Student: This site has an aspartate on a short helix, flanked by a glutamate and a serine, beside a run of strands. The target is ApaG, annotated as a Co2+/Mg2+ efflux protein, from Larsenimonas, and the binder is a nanobody.

Target sequence: MIDDPAAVIDVRVSPEYVAEDSDLKEGSFVFNYDVEIHNHGEQEVQLLRRYWRITQGSGQVQEVRGEGVVGEKPLIAGRGYFSYRSRAVMDCEVGVMEGSYTFSGDGGVEFEVSIPPFRLSPPNSVH

Starting nanobody: DVQLVESGGGLVQPGGSLRLSCAASESLSSIKILAWYRQGPGEQRELVAVIFASGYTEYADSVKGRFTISRDNAKNMVYLLMSNLRPEDTAVYYCNRIGKSPWGQGTQVTVSS

Computed backbone of the complex, before any changes:
Amino acid sequence: MIDDPAAVIDVRVSPEYVAEDSDLKEGSFVFNYDVEIHNHGEQEVQLLRRYWRITQGSGQVQEVRGEGVVGEKPLIAGRGYFSYRSRAVMDCEVGVMEGSYTFSGDGGVEFEVSIPPFRLSPPNSVH
Amino acid sequence: DVQLVESGGGLVQPGGSLRLSCAASESLSSIKILAWYRQGPGEQRELVAVIFASGYTEYADSVKGRFTISRDNAKNMVYLLMSNLRPEDTAVYYCNRIGKSPWGQGTQVTVSS
Repeated sequence: MIDDPAAVIDVRVSPEYVAEDSDLKEGSFVFNYDVEIHNHGEQEVQLLRRYWRITQGSGQVQEVRGEGVVGEKPLIAGRGYFSYRSRAVMDCEVGVMEGSYTFSGDGGVEFEVSIPPFRLSPPNSVH
Repeated sequence: DVQLVESGGGLVQPGGSLRLSCAASESLSSIKILAWYRQGPGEQRELVAVIFASGYTEYADSVKGRFTISRDNAKNMVYLLMSNLRPEDTAVYYCNRIGKSPWGQGTQVTVSS
């Protein structure tokens, strides 16, 4: 049996369209995304780096890489969690967001948790 | 069409401060998202700071805590206050509506000891 430290980390992302800051005339579509990171394991982990890719309906791709999140490299205790909010700006109404986090676990060993693609779209979009 | 004109660049010593200005051709209240970008020698243009109509701001990791974006609706101006400047902040700085063409001429900031 192979231990996978990523298997006990659950990342939940909830996007929300921000009409107040969006500009339909200029084609700017603003989304908040709320992230919850749950550590279901017993060992503390530390979030070190983030990666995001946003593929827009226009075909334009944005990538973001950086240290930590929201100015922190949070320590997430065993059976604990961490949450934060950030923003994405797209040039069309629809896009797909995906990414990963790099954590440091027991013994300083680094591992990656992938975030499966999820859709960004305003409420009331019709197919 | 909104025109944005950058100014306020110059030569400054490390640790120094500068305030960049961006004059808008239309009322800022009609412009939802404004940003400062920079392009260093031989580098790609990178996003430095963003200000939204709500007042929400975001900064690149490299400038967080040192730079402040703000807007003055009465003067149709957007500002970038740069503090504790470092040689790696040397770049041409651009004001833009979050990556929309066309780009202005920019304003040169040079940080040199």

How should I read the results?

Tutor: Every structure and binding outcome here is computed, and none is measured. Numbering runs sequentially along each chain, with no antibody scheme. That aspartate is the target's Asp21. Each round is compared with the current lead, initially the starting nanobody.

Student: Round one puts tyrosine in place of Phe52 and valine in place of Arg97. In CDR2, Phe52 rests against the target's Asp21, Val30, Arg87 and Val89; in CDR3, Arg97 forms a salt bridge with the target's Glu26.

Tutor: Predicted binding is essentially unchanged, so the lead stays. Tyr52 keeps the same neighbors, while Val97 makes no lasting contact. The binder's Glu58 leans on Arg87 but loses its hydrogen bond to Ser86, and its Lys100 loses one to the Glu26 backbone. Another aromatic ring seems acceptable at 52.

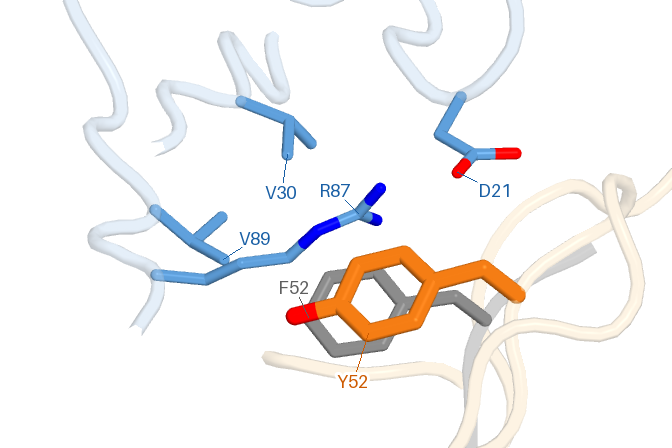
Tyrosine in place of Phe52 near Asp21, Val30, Arg87 and Val89, with the old side chain gray, the new one orange and target residues blue. Throughout, dashed lines are the polar contacts of just the one model drawn; some don't hold up in repeat predictions, and the text doesn't count them.

Student: What about alanine in place of Ser30, which grazes the target's Asp23 from CDR1, with asparagine in place of the salt-bridging Arg97?

Tutor: The calculation shows no real preference, and neither is kept. Ala30 has no stable contact and Asn97 only brushes Glu26, suggesting that both original contacts are dispensable.

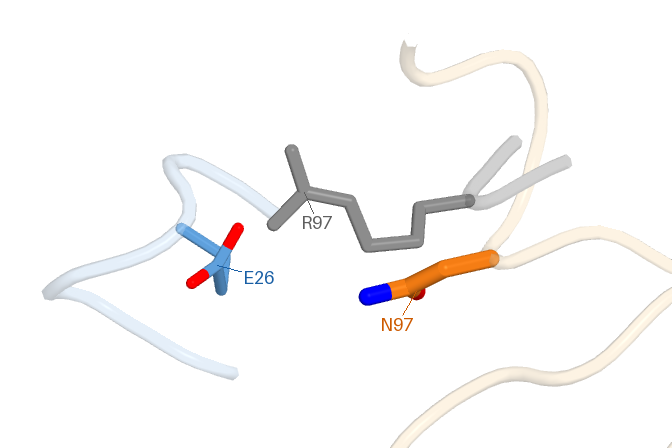
Asparagine in place of Arg97, with the target's Glu26.

Student: Next come tyrosine in place of Lys32 and asparagine in place of Ser54. Lys32, in CDR1, hydrogen-bonds to the target's Glu20 backbone and lies against Asp23. Ser54, in CDR2, touches Glu20 and hydrogen-bonds to Asp21 through backbone and side chain.

Tutor: The pair is strongly disfavored by the calculation. No reliable binding arrangement emerges. Both mutations alter contacts with the same acidic stretch, so this round cannot apportion the loss.

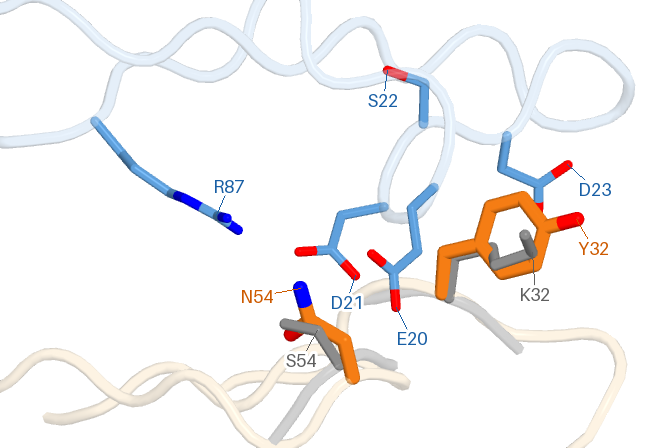
Tyrosine in place of Lys32 and asparagine in place of Ser54, laid onto the lead's pose near Glu20, Asp21, Ser22, Asp23 and Arg87.

Student: And tyrosine in place of Lys32 alone, at that Glu20 and Asp23 contact?

Tutor: Predicted binding is sharply reduced, with no dependable placement. This mutation suffices for the loss, perhaps because a neutral ring cannot mimic a flexible, positive side chain among acidic residues.

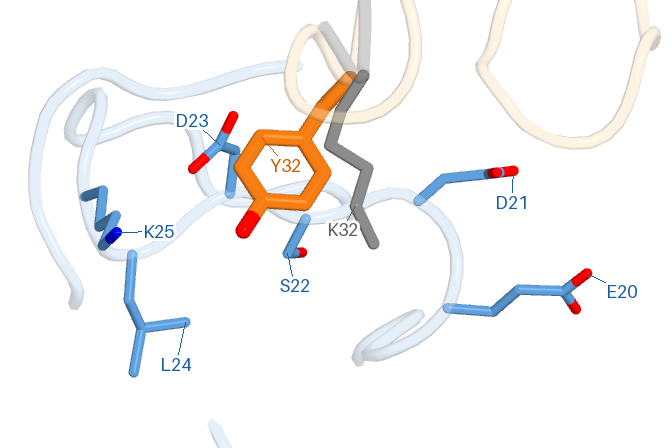
Tyrosine in place of Lys32, laid onto the lead's pose beside target residues Glu20 through Lys25.

Student: What does glycine in place of Lys32 do at the same spot?

Tutor: It is predicted to destabilize the complex greatly, leaving the pose uncertain. Since removing the side chain also hurts, tyrosine's bulk is unlikely to be the whole explanation. Lysine's charge and hydrogen bond probably matter.

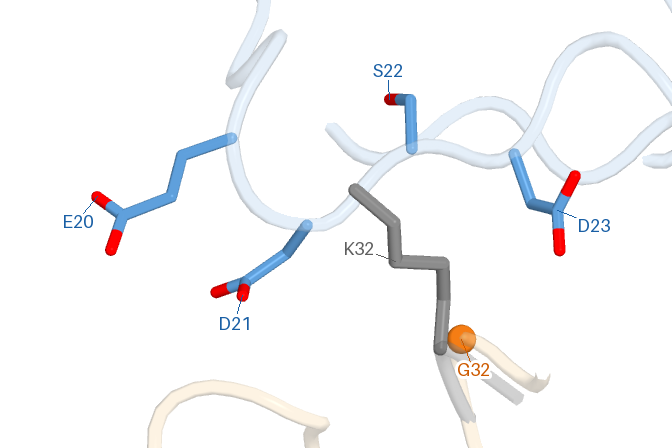
Glycine in place of Lys32, laid onto the lead's pose beside Glu20, Asp21, Ser22 and Asp23.

Student: How about proline in place of Phe52, the ring against Asp21, Val30, Arg87 and Val89?

Tutor: The calculation heavily disfavors it and finds no trustworthy pose. Proline would cover much less of that patch and may distort CDR2.

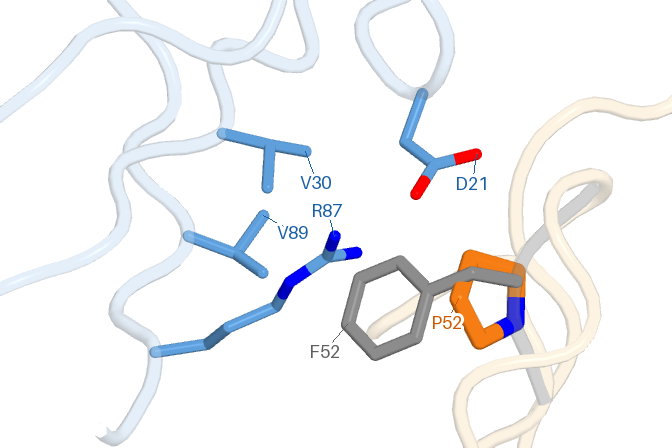
Proline in place of Phe52, laid onto the lead's pose near Asp21, Val30, Arg87 and Val89.

Student: And arginine in place of Phe52, facing those same residues?

Tutor: Predicted binding is again greatly reduced, and the docking is unresolved. Although Asp21 is nearby, a positive group probably sits poorly against the valines and the target's own Arg87.

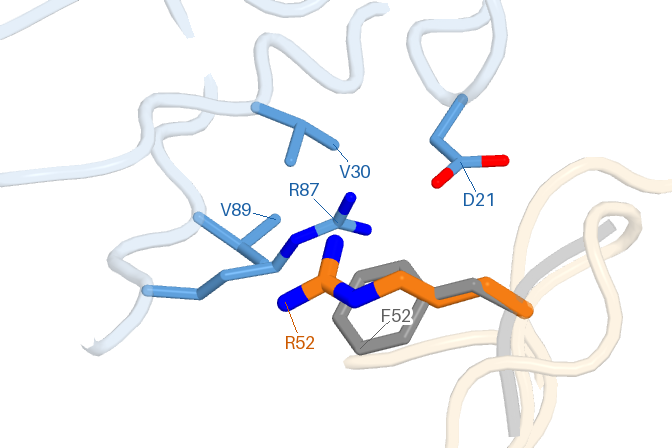
Arginine in place of Phe52, laid onto the lead's pose near Asp21, Val30, Arg87 and Val89.

Student: What happens with proline in place of Arg97, the partner of Glu26?

Tutor: It is predicted to destabilize the complex, though less severely, and no convincing pose appears. Valine and asparagine gave up the salt bridge without an overall cost in their pairs, so proline's constraint on the CDR3 backbone is the likelier cause.

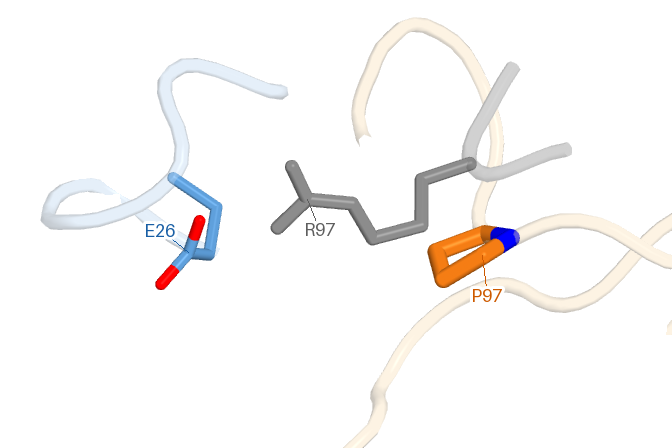
Proline in place of Arg97, with the target's Glu26.

Student: Now lysine in place of Ser54, which touches Glu20 and hydrogen-bonds to Asp21.

Tutor: That is strongly disfavored by the calculation, which cannot place the nanobody reliably. Opposite charge is apparently not enough: lysine may be too long for serine's close approach to Asp21.

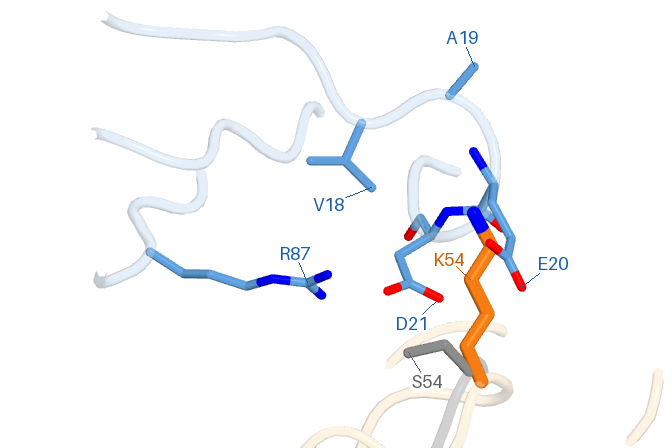
Lysine in place of Ser54, laid onto the lead's pose near Val18, Ala19, Glu20, Asp21 and Arg87.

Student: What about threonine in place of Lys100, the CDR3 residue that hydrogen-bonds to the target's Glu26 backbone?

Tutor: Predicted binding is much reduced, with no well-defined arrangement. Threonine lacks lysine's reach and charge. However, that hydrogen bond vanished in round one without a net penalty, so its loss does not fully explain this.

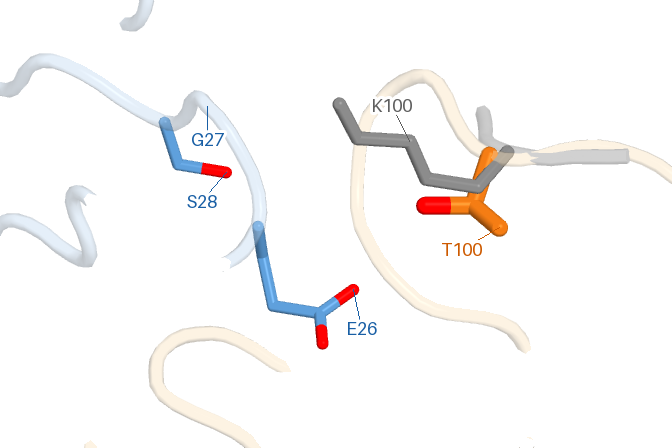
Threonine in place of Lys100, laid onto the lead's pose near Glu26, Gly27 and Ser28.

Student: And asparagine in place of Arg97 by itself, where arginine pairs with Glu26?

Tutor: Predicted binding stays about level, and the lead is retained. Asn97 has no persistent target contact. With the mutation isolated, the salt bridge looks expendable, possibly because water competes well for such charges.

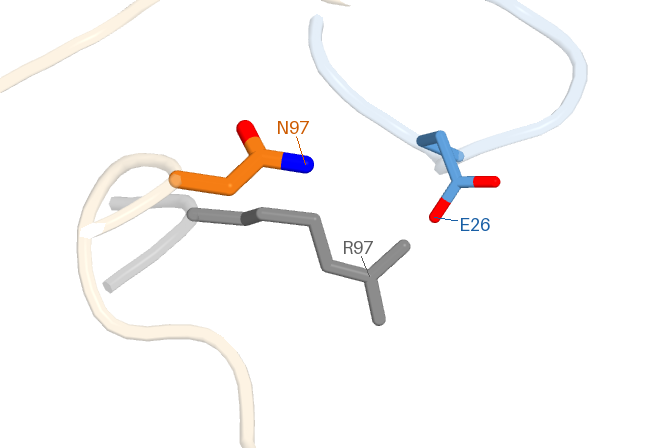
Asparagine alone in place of Arg97, with the target's Glu26.

Student: What does glycine in place of Ser54 do, next to Glu20 and Asp21?

Tutor: The calculation disfavors it by a wide margin and settles on no firm pose. Glycine needs no room, so crowding cannot explain every loss here. Serine's hydroxyl probably contributes, and glycine may also loosen the loop.

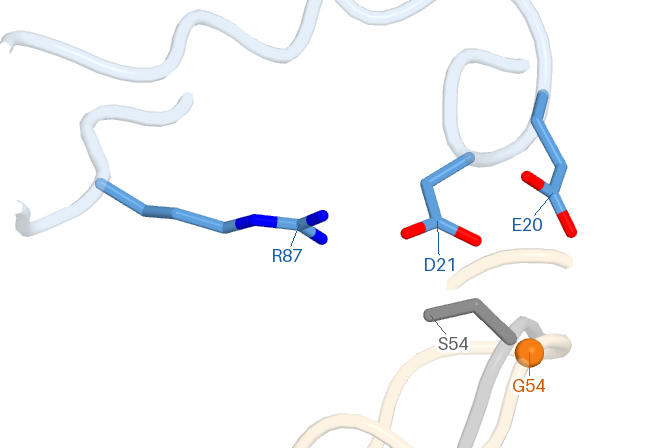
Glycine in place of Ser54, laid onto the lead's pose near Glu20, Asp21 and Arg87.

Student: How about tryptophan in place of Tyr56, a CDR2 residue lying against the target's Arg87?

Tutor: Predicted binding is improved, and this becomes the current lead. Trp56 keeps Arg87 and extends over Arg85 and Ser86. Its broader ring likely covers more of the strand, and aromatic faces suit arginine's flat, positive end.

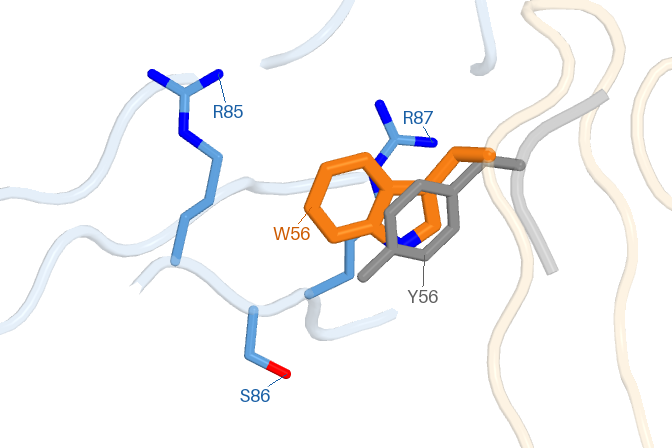
Tryptophan in place of Tyr56, with the target's Arg85, Ser86 and Arg87.

Student: With Trp56 carried forward, what about arginine in place of Ser30, which skims Asp23?

Tutor: It is neither favored nor disfavored to any clear degree, so serine stays. Arg30 also just skims Asp23. The position seems too peripheral for a complementary charge to help.

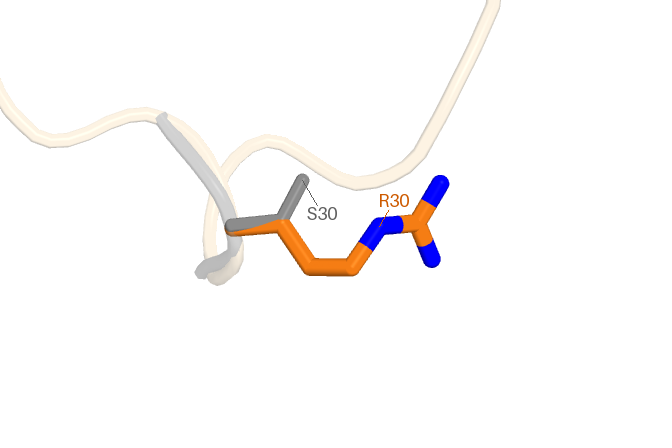
Arginine in place of Ser30, with no target residue close enough to be drawn.

Student: Next is leucine in place of Phe52, on the patch formed by Asp21, Val30, Arg87 and Val89.

Tutor: It is predicted to destabilize the complex substantially, and the binding geometry becomes uncertain. Hydrophobicity alone appears insufficient. Only tyrosine has been accommodated, which points to a need for a flat aromatic ring.

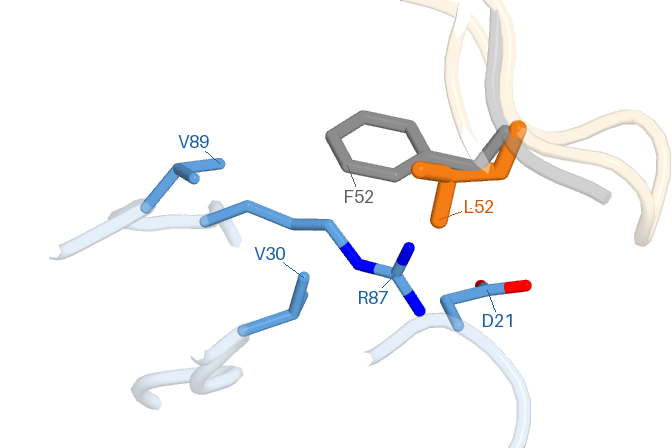
Leucine in place of Phe52, laid onto the lead's pose near Asp21, Val30, Arg87 and Val89.

Student: And phenylalanine in place of Ile98, which makes slight contact with the target's Ser28 from CDR3?

Tutor: The calculation favors it, and Phe98 joins Trp56 in the current lead. The ring reaches the target's Val89, while the binder's Glu58 loses its hydrogen bonds to Ser86 and the Arg87 backbone. The added nonpolar contact presumably outweighs that loss.

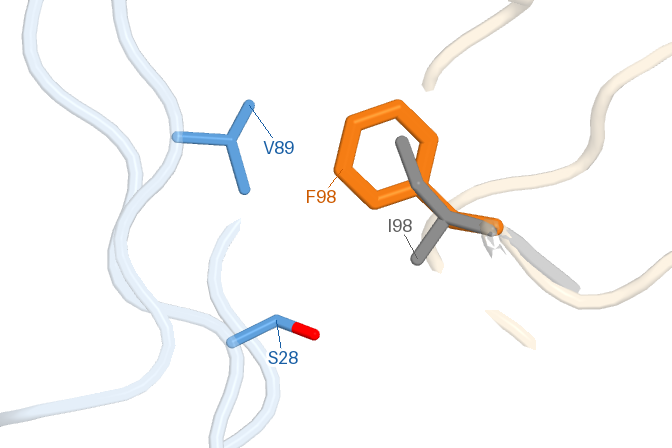
Phenylalanine in place of Ile98, with the target's Ser28 and Val89.

Student: What about glutamine in place of Glu58 with threonine in place of Ser101? Glu58, in CDR2, now only brushes Ser86 and Arg87, and Ser101, in CDR3, has no regular target contact.

Tutor: Together they are predicted to stabilize the complex, and both enter the lead. Gln58 hydrogen-bonds to Ser86 and the Arg87 backbone, while Thr101 stays out of steady contact. An amide can both donate and accept hydrogen bonds, which may suit a strand edge, but neither mutation is tested alone, so the credit belongs to the pair.

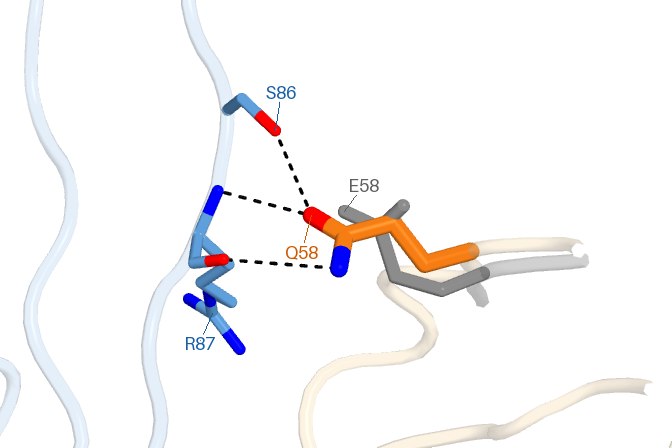
Glutamine in place of Glu58, with the target's Ser86 and Arg87.

Student: On that lead, what does tryptophan in place of Ser54 do at the Glu20 and Asp21 contact?

Tutor: Predicted binding is steeply reduced, and no credible pose is found. The large ring probably crowds the helix while removing the hydroxyl that meets Asp21.

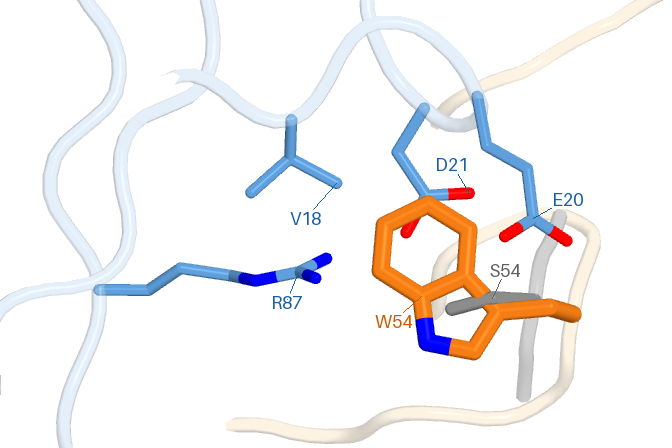
Tryptophan in place of Ser54, laid onto the lead's pose near Val18, Glu20, Asp21 and Arg87.

Student: And lysine in place of Phe52 with alanine in place of Ser54? Both original residues touch Asp21; Phe52 also meets Val30, Arg87 and Val89, and Ser54 meets Glu20.

Tutor: The combination is strongly disfavored by the calculation, with the nanobody's position left in doubt. Losing either the ring or the hydroxyl could account for it, and their effects cannot be separated.

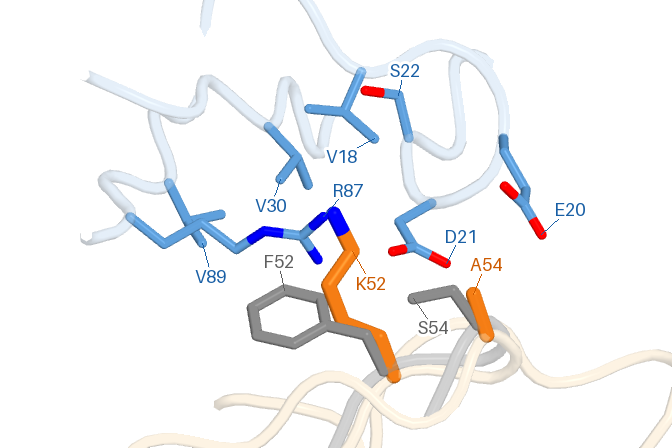
Lysine in place of Phe52 and alanine in place of Ser54, laid onto the lead's pose near Val18, Glu20, Asp21, Ser22, Val30, Arg87 and Val89.

Student: Which design comes out best overall?

Tutor: The one carrying Trp56, Gln58, Phe98 and Thr101. Its predicted binding is greatly improved over the start, though the modelled interface is only moderately certain.

Final nanobody: DVQLVESGGGLVQPGGSLRLSCAASESLSSIKILAWYRQGPGEQRELVAVIFASGWTQYADSVKGRFTISRDNAKNMVYLLMSNLRPEDTAVYYCNRFGKTPWGQGTQVTVSS

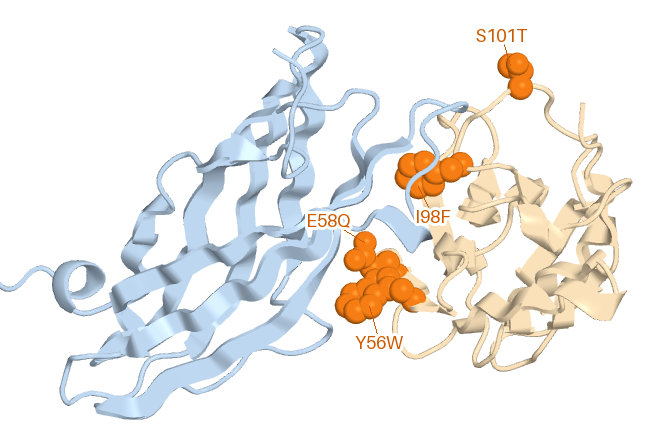
The whole final complex, with the target pale blue, the binder pale orange and side chains that differ from the start as orange spheres.

Student: So what does this target want from a binder?

Tutor: At the target's acidic stretch from Glu20 to Asp23, the predictions favor lysine at binder position 32, hydrogen-bonding to the Glu20 and Ser22 backbone, and a small serine at 54, hydrogen-bonding to Asp21 alongside the backbone of the binder's Ala53. They also favor keeping Lys100 at the target's Glu26.

On the strands they favor aromatic rings: Phe52 against Val30, Arg87 and Val89, Trp56 over Ser86 and Arg87, and Phe98 on Val89. Gln58, favored together with Thr101, supplies hydrogen bonds. In the framework, Asp61 pairs with the target's Arg50 and Lys64 touches Val70, though neither is tested.

Positions 30 and 97 appear more forgiving. The predictions argue against proline at 97, a nonaromatic residue at 52, and trading away Lys32, Ser54 or Lys100. Adding a positive charge just because an acidic residue is near brings no predicted gain at 30, 52 or 54.